The target is an M23 family metallopeptidase from Chitinophagaceae.

Target sequence: MKFACTILLFLISGSILHAQTQSDYSIRELKNGSFTTDKTYIYALPFQKGKKVYLVQAYDSKFSHKGENALDFKVKEGTTICAAREGTVIAVRSDSDKGGLKPEHLSDGNFISIQHSDGSVAHYWHLKKDGVVVKVADKVVKGQVIGYSGNTGYSAFPHLHFEVVQNGNQVPTRFSTKKGIKYLRPSKKYLVP

Starting minibinder sequence: MSEIDRRVLAYLRQEGVNLEVEDIETEVLIDDDNDDDEPYSYVDIRFLEGPGYTTVNVKDLPQ

All structures and binding outcomes described here are computed predictions, and none comes from an assay.

Trial 1 makes the substitution E15R in the starting binder and gives a predicted loss against this parent. E15, in the binder's helix, lies against target K74 and forms a salt bridge with it. Arginine would put a positive charge beside that lysine, which probably explains why the variant cannot be placed on the target with confidence. The parent is kept.

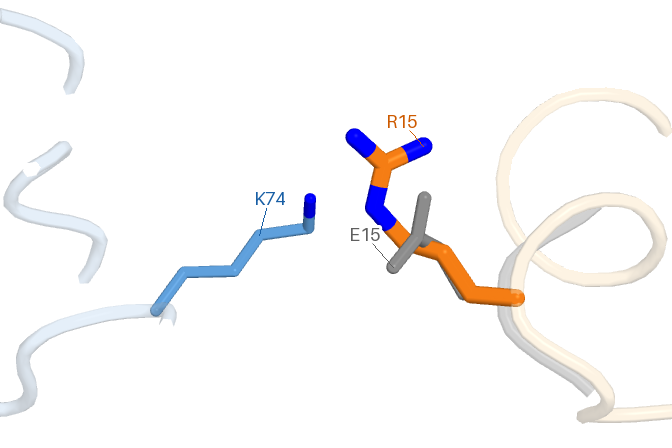
E15R near target K74, with the variant laid onto the parent's pose, the old side chain in gray, the new one in orange and the target in blue. In every panel, a dashed line is a polar contact in that particular model; the discussion ignores those that don't recur across predictions.

Trial 2, N34P/V56I, brings a predicted gain and becomes the parent. Binder N34, in a loop, rests against target R185, whereas proline makes no lasting contact. In the binder's third strand, I56 keeps the backbone hydrogen bond that valine makes to target S187. These contacts do not explain the gain. Proline may stiffen the loop and isoleucine suits a strand, but their effects cannot be separated.

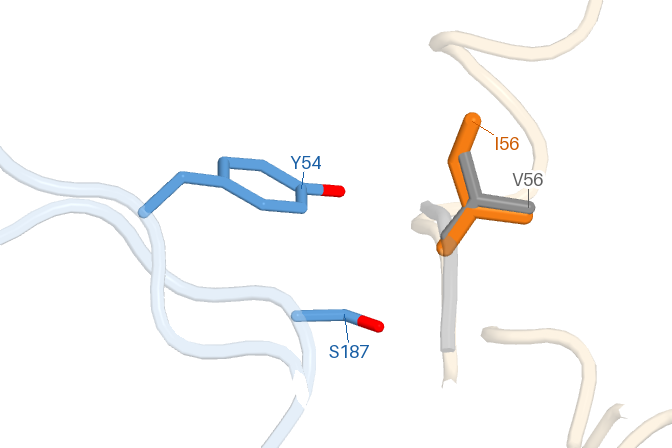
V56I with target Y54 and S187.

In trial 3, D37Y/Y42E produces a predicted loss. Binder loop residue D37 forms salt bridges with target K179 and K188, while tyrosine finds no stable partner. In the second strand, binder Y42 trades its packing against target P186 and S187 for a glutamate hydrogen bond to S187. New salt bridges from binder D33 and D35 apparently do not make up for the changes, and the parent stands.

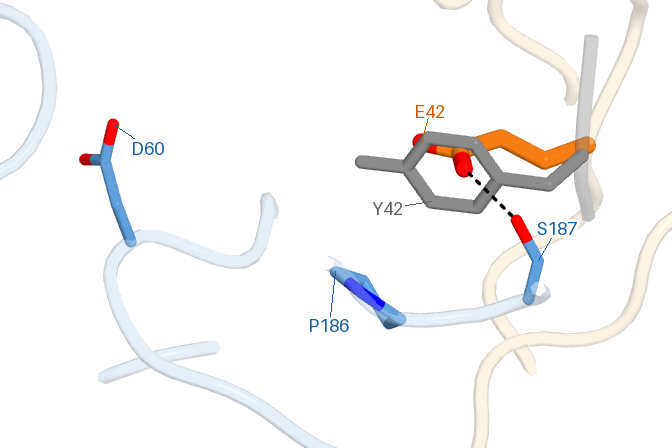
Y42E with target D60, P186 and S187.

Trial 4 tests Y53F/N57P, both in the third strand, and the result is a predicted loss. Phenylalanine still lies against target Q57 and S64 but gives up the tyrosine's hydrogen bonds to S64 and the A58 backbone. Binder P57 only touches target Y54 and S187, to which N57 makes backbone hydrogen bonds. Removing a hydroxyl or a backbone NH could each be costly here, and neither substitution is kept.

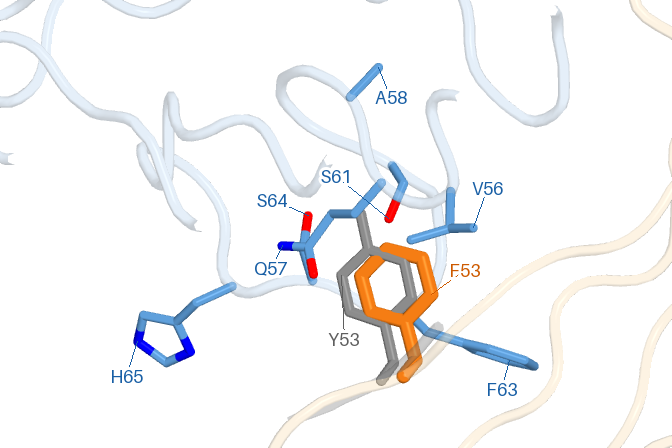
Y53F among target V56, Q57, A58, S61, F63, S64 and H65.

With E15K/R46E, trial 5 suffers a large predicted loss. No reliable pose emerges, so the variant is discarded. Lysine, like arginine before it, replaces the partner of target K74 with a like charge. Binder R46, in the second strand, only grazes target F63 in the parent. Its charge reversal may add to the damage, but its share is unknown.

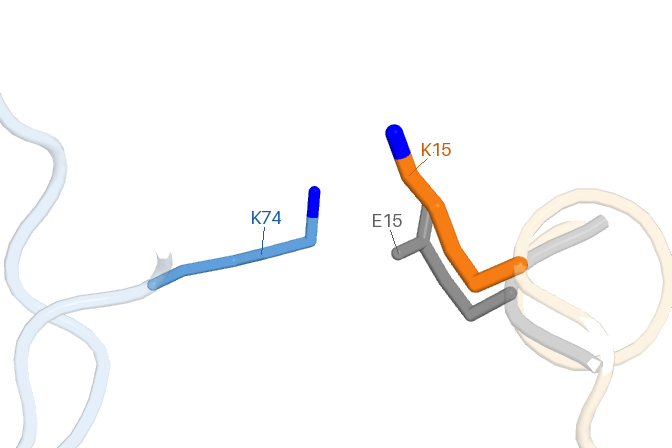
E15K near target K74, with the variant laid onto the parent's pose.

Trial 6 introduces E49S alone, for a predicted gain. The glutamate, in a binder loop, hardly reaches target L101. Serine hydrogen-bonds to the L101 backbone and to target Y154, and nearby binder F47 now also packs against L101. A short polar side chain seems to fit this spot better than a long charged one, even though binder V17 and P51 give up some packing. This variant becomes the parent.

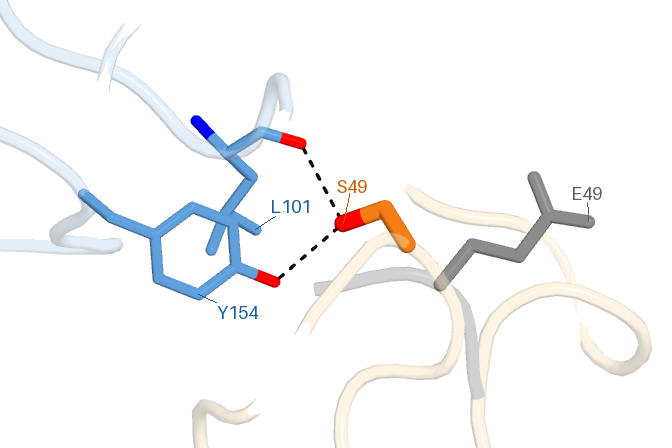
E49S with target L101 and Y154.

Trial 7 adds D44V/F47Y in the second strand, and its predicted gain makes it the new parent. Binder V44 stays against target F63 but lacks the aspartate's hydrogen bonds to target S61 and S64. Binder Y47 lies on target L101 and A156, as phenylalanine does. Elsewhere, binder Y42 reaches F63, R46 bonds to the F63 backbone, and V17 regains target F157. A nonpolar neighbour may suit the F63 ring better than a carboxylate, although either substitution could be responsible.

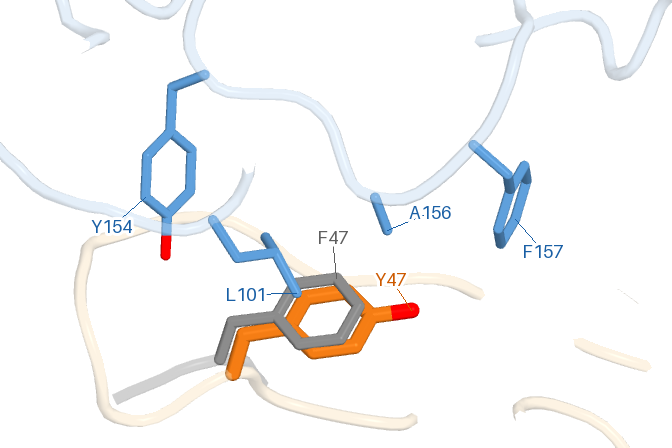
F47Y with target L101, Y154, A156 and F157.

Y40E/Y53R, in trial 8, leads to a large predicted loss and is dropped. Binder Y40, in the second strand, packs against target K188 and hydrogen-bonds to the P186 backbone; glutamate offers only a salt bridge to K188. Binder R53 bonds to target H65 and the F63 backbone in place of Q57 and S64, and binder R46 loses its hold on F63. The tyrosines' combination of ring and hydroxyl appears hard to replace with charge.

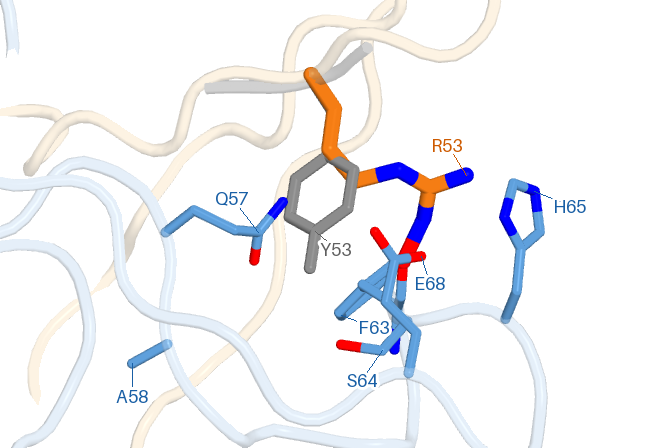
Y53R among target Q57, A58, F63, S64, H65 and E68.

Trial 9 gives a predicted loss with D32E/Y42W. Lengthening binder loop residue 32 breaks its salt bridge with target R28 and leaves it brushing K31. The neighbouring aspartates change partners, and binder D37 loses target K179. Binder W42 covers more of the target than tyrosine, adding D60 and S187 to F63 and P186. The disturbed loop may outweigh that packing, or the larger ring may fit poorly. The parent is unchanged.

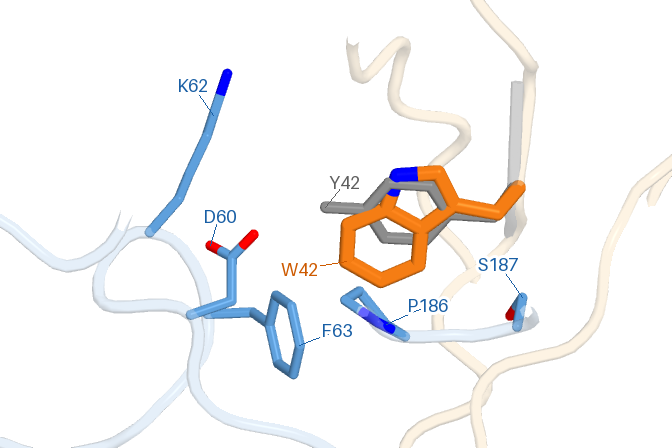
Y42W with target D60, K62, F63, P186 and S187.

Trial 10, V17L/L29K, is also a predicted loss. Binder V17, in a loop, sits on target A156 and F157, and leucine exchanges F157 for L101. In the first strand, binder K29 retains the leucine's contact with target F63 but brings a positive charge close to target K62. Repulsion and altered packing are both plausible causes, and the pair is set aside.

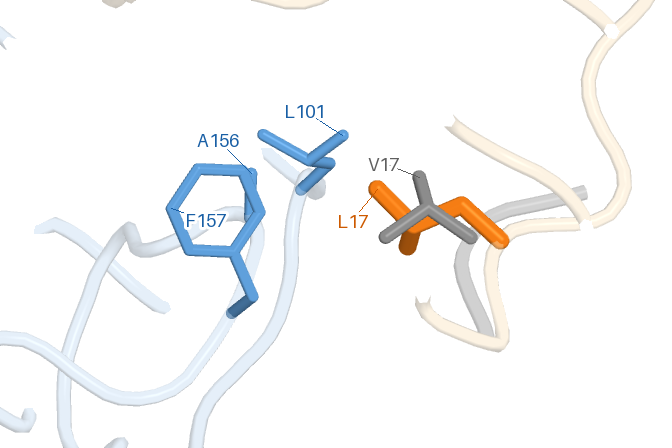
V17L with target L101, A156 and F157.

The single substitution L19F gives a predicted loss in trial 11 and is not kept. At this binder loop position, leucine scarcely meets target L101, while phenylalanine packs against it. However, binder S49 and G50 lose their hydrogen bonds to target Y154, and V17 leaves target F157. The bulkier ring seems to win its contact by displacing more useful ones.

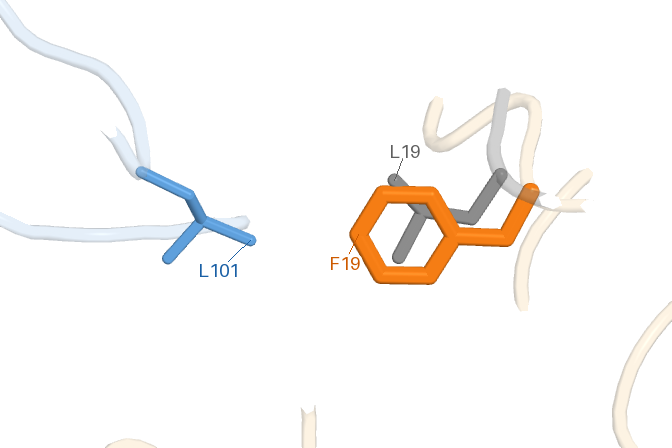
L19F with target L101.

Trial 12 combines L29I/D35S, and a predicted loss leaves the parent in place. Binder I29 keeps target F63 and also touches K62. In the acidic loop, binder S35 merely rests against target K31, where aspartate forms salt bridges with K31 and R185. Binder D33 and D37 lose salt bridges too. Removing charge from a loop that faces basic residues is the likelier cause, though it is not tested alone.

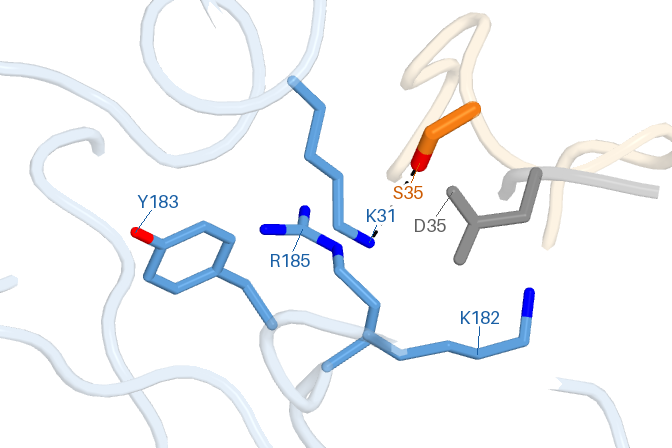
D35S with target K31, K182, Y183 and R185.

A large predicted loss follows L12I/R46K in trial 13. Binder L12, in the helix, has only a marginal contact with target F157, and isoleucine has no persistent one. Lysine preserves the charge of binder R46 but neither its packing on target F63 nor its bond to that residue's backbone. Binder Y53 and T55 also lose hydrogen bonds. The flat guanidinium group may matter here, or the branched isoleucine may unsettle the helix. Both substitutions are rejected.

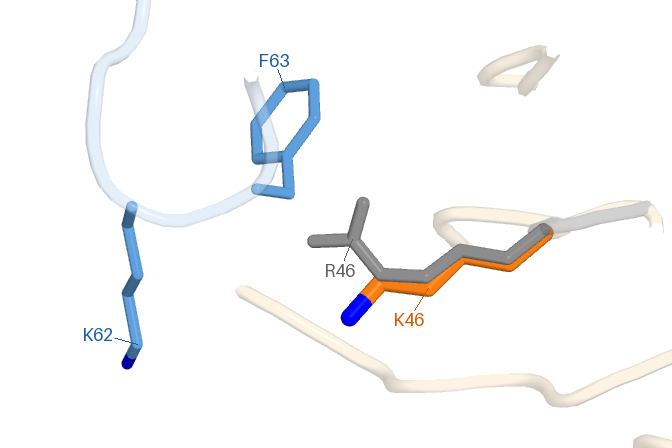
R46K with target K62 and F63.

Trial 14 tries E15Q/Y47F, with a predicted loss. Binder Q15 hydrogen-bonds to target K74 and touches F157, but cannot form a salt bridge. Returning binder residue 47 to phenylalanine preserves its packing on target L101 and A156. Together with the arginine and lysine variants, this suggests that position 15 needs a negative charge, although the missing tyrosine hydroxyl may contribute. E15 and Y47 stay.

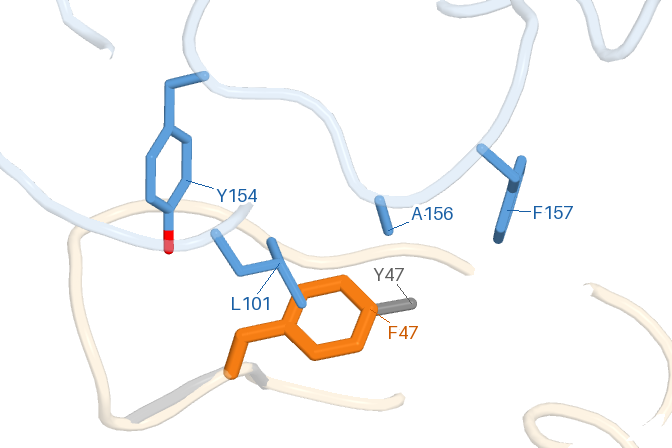
Y47F with target L101, Y154, A156 and F157.

In trial 15, V17E/T55I causes a large predicted loss and is discarded. Binder E17, like L17, moves from target F157 toward L101, and it also places a charge on a nonpolar surface. In the third strand, binder T55 hydrogen-bonds to target V56 and S187 through both backbone and side chain. Isoleucine keeps the backbone pairing with V56 and the packing on target F63 and P186, but loses the hydroxyl's bonds and the link to S187. Each change plausibly mismatches its surroundings.

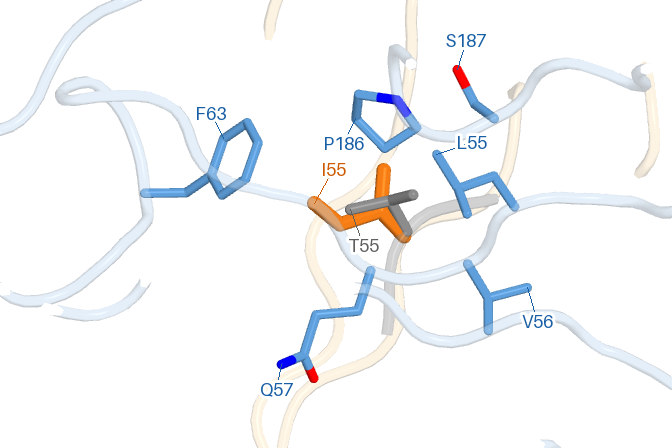
T55I with target L55, V56, Q57, F63, P186 and S187.

Trial 16 makes only T54D and shows a large predicted loss. This third-strand binder residue lies against target V56 and F157 in both forms, but aspartate brings a negative charge near target D72. Neighbouring binder T55 also loses its backbone bond to target S187. Repulsion in a partly nonpolar site, perhaps compounded by aspartate's weak preference for strands, is the likely reason. Threonine is retained.

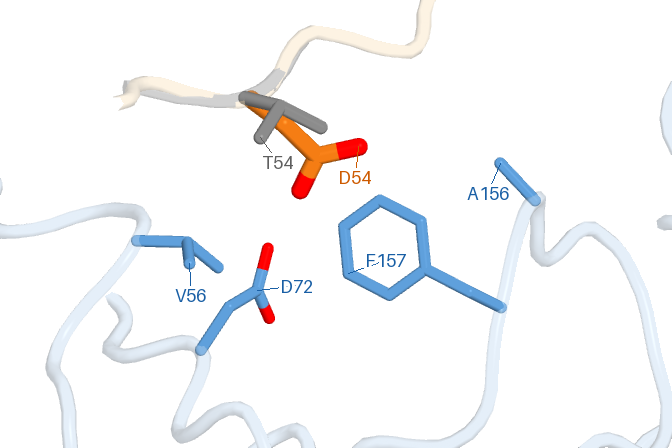
T54D with target V56, D72, A156 and F157.

The best design is the parent established in trial 7, carrying N34P/D44V/F47Y/E49S/V56I. It shows a large predicted gain over the starting binder, and its interface is modelled with confidence.

Final binder sequence: MSEIDRRVLAYLRQEGVNLEVEDIETEVLIDDDPDDDEPYSYVVIRYLSGPGYTTINVKDLPQ

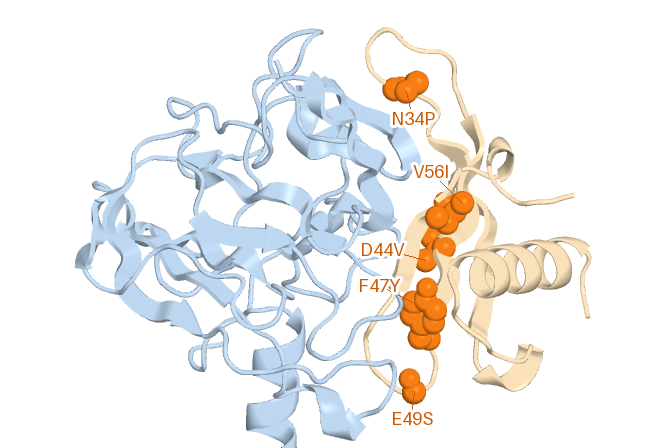
The final complex, with the target in pale blue, the binder in pale orange and side chains that differ from the start as orange spheres.

For this target, the predictions favor a binder strand at positions 53 to 57 that hydrogen-bonds along target Y54, V56 and S187. It appears best served by tyrosine at 53, an uncharged threonine at 54, a threonine hydroxyl at 55 and an intact backbone NH at 57. Around target F63 and P186, the preferred binder residues are L29, Y40, Y42, V44 and R46. The surface formed by target L101, Y154, A156 and F157 suits a compact nonpolar residue at binder position 17, an aromatic ring at 47 and a small hydrogen-bonding side chain at 49.

The predictions also favor negative charge where the target is basic: binder E15 opposite target K74, and binder D31, D32, D33, D35 and D37 facing target R28, K31, K179, R185 and K188. They disfavor positive charge near target K74 and probably K62, negative charge near target D72, and extra bulk at binder position 19. The evidence is clearest for positions 15, 19, 49 and 54, which are each changed alone; the other preferences rest on paired substitutions and modelled contacts.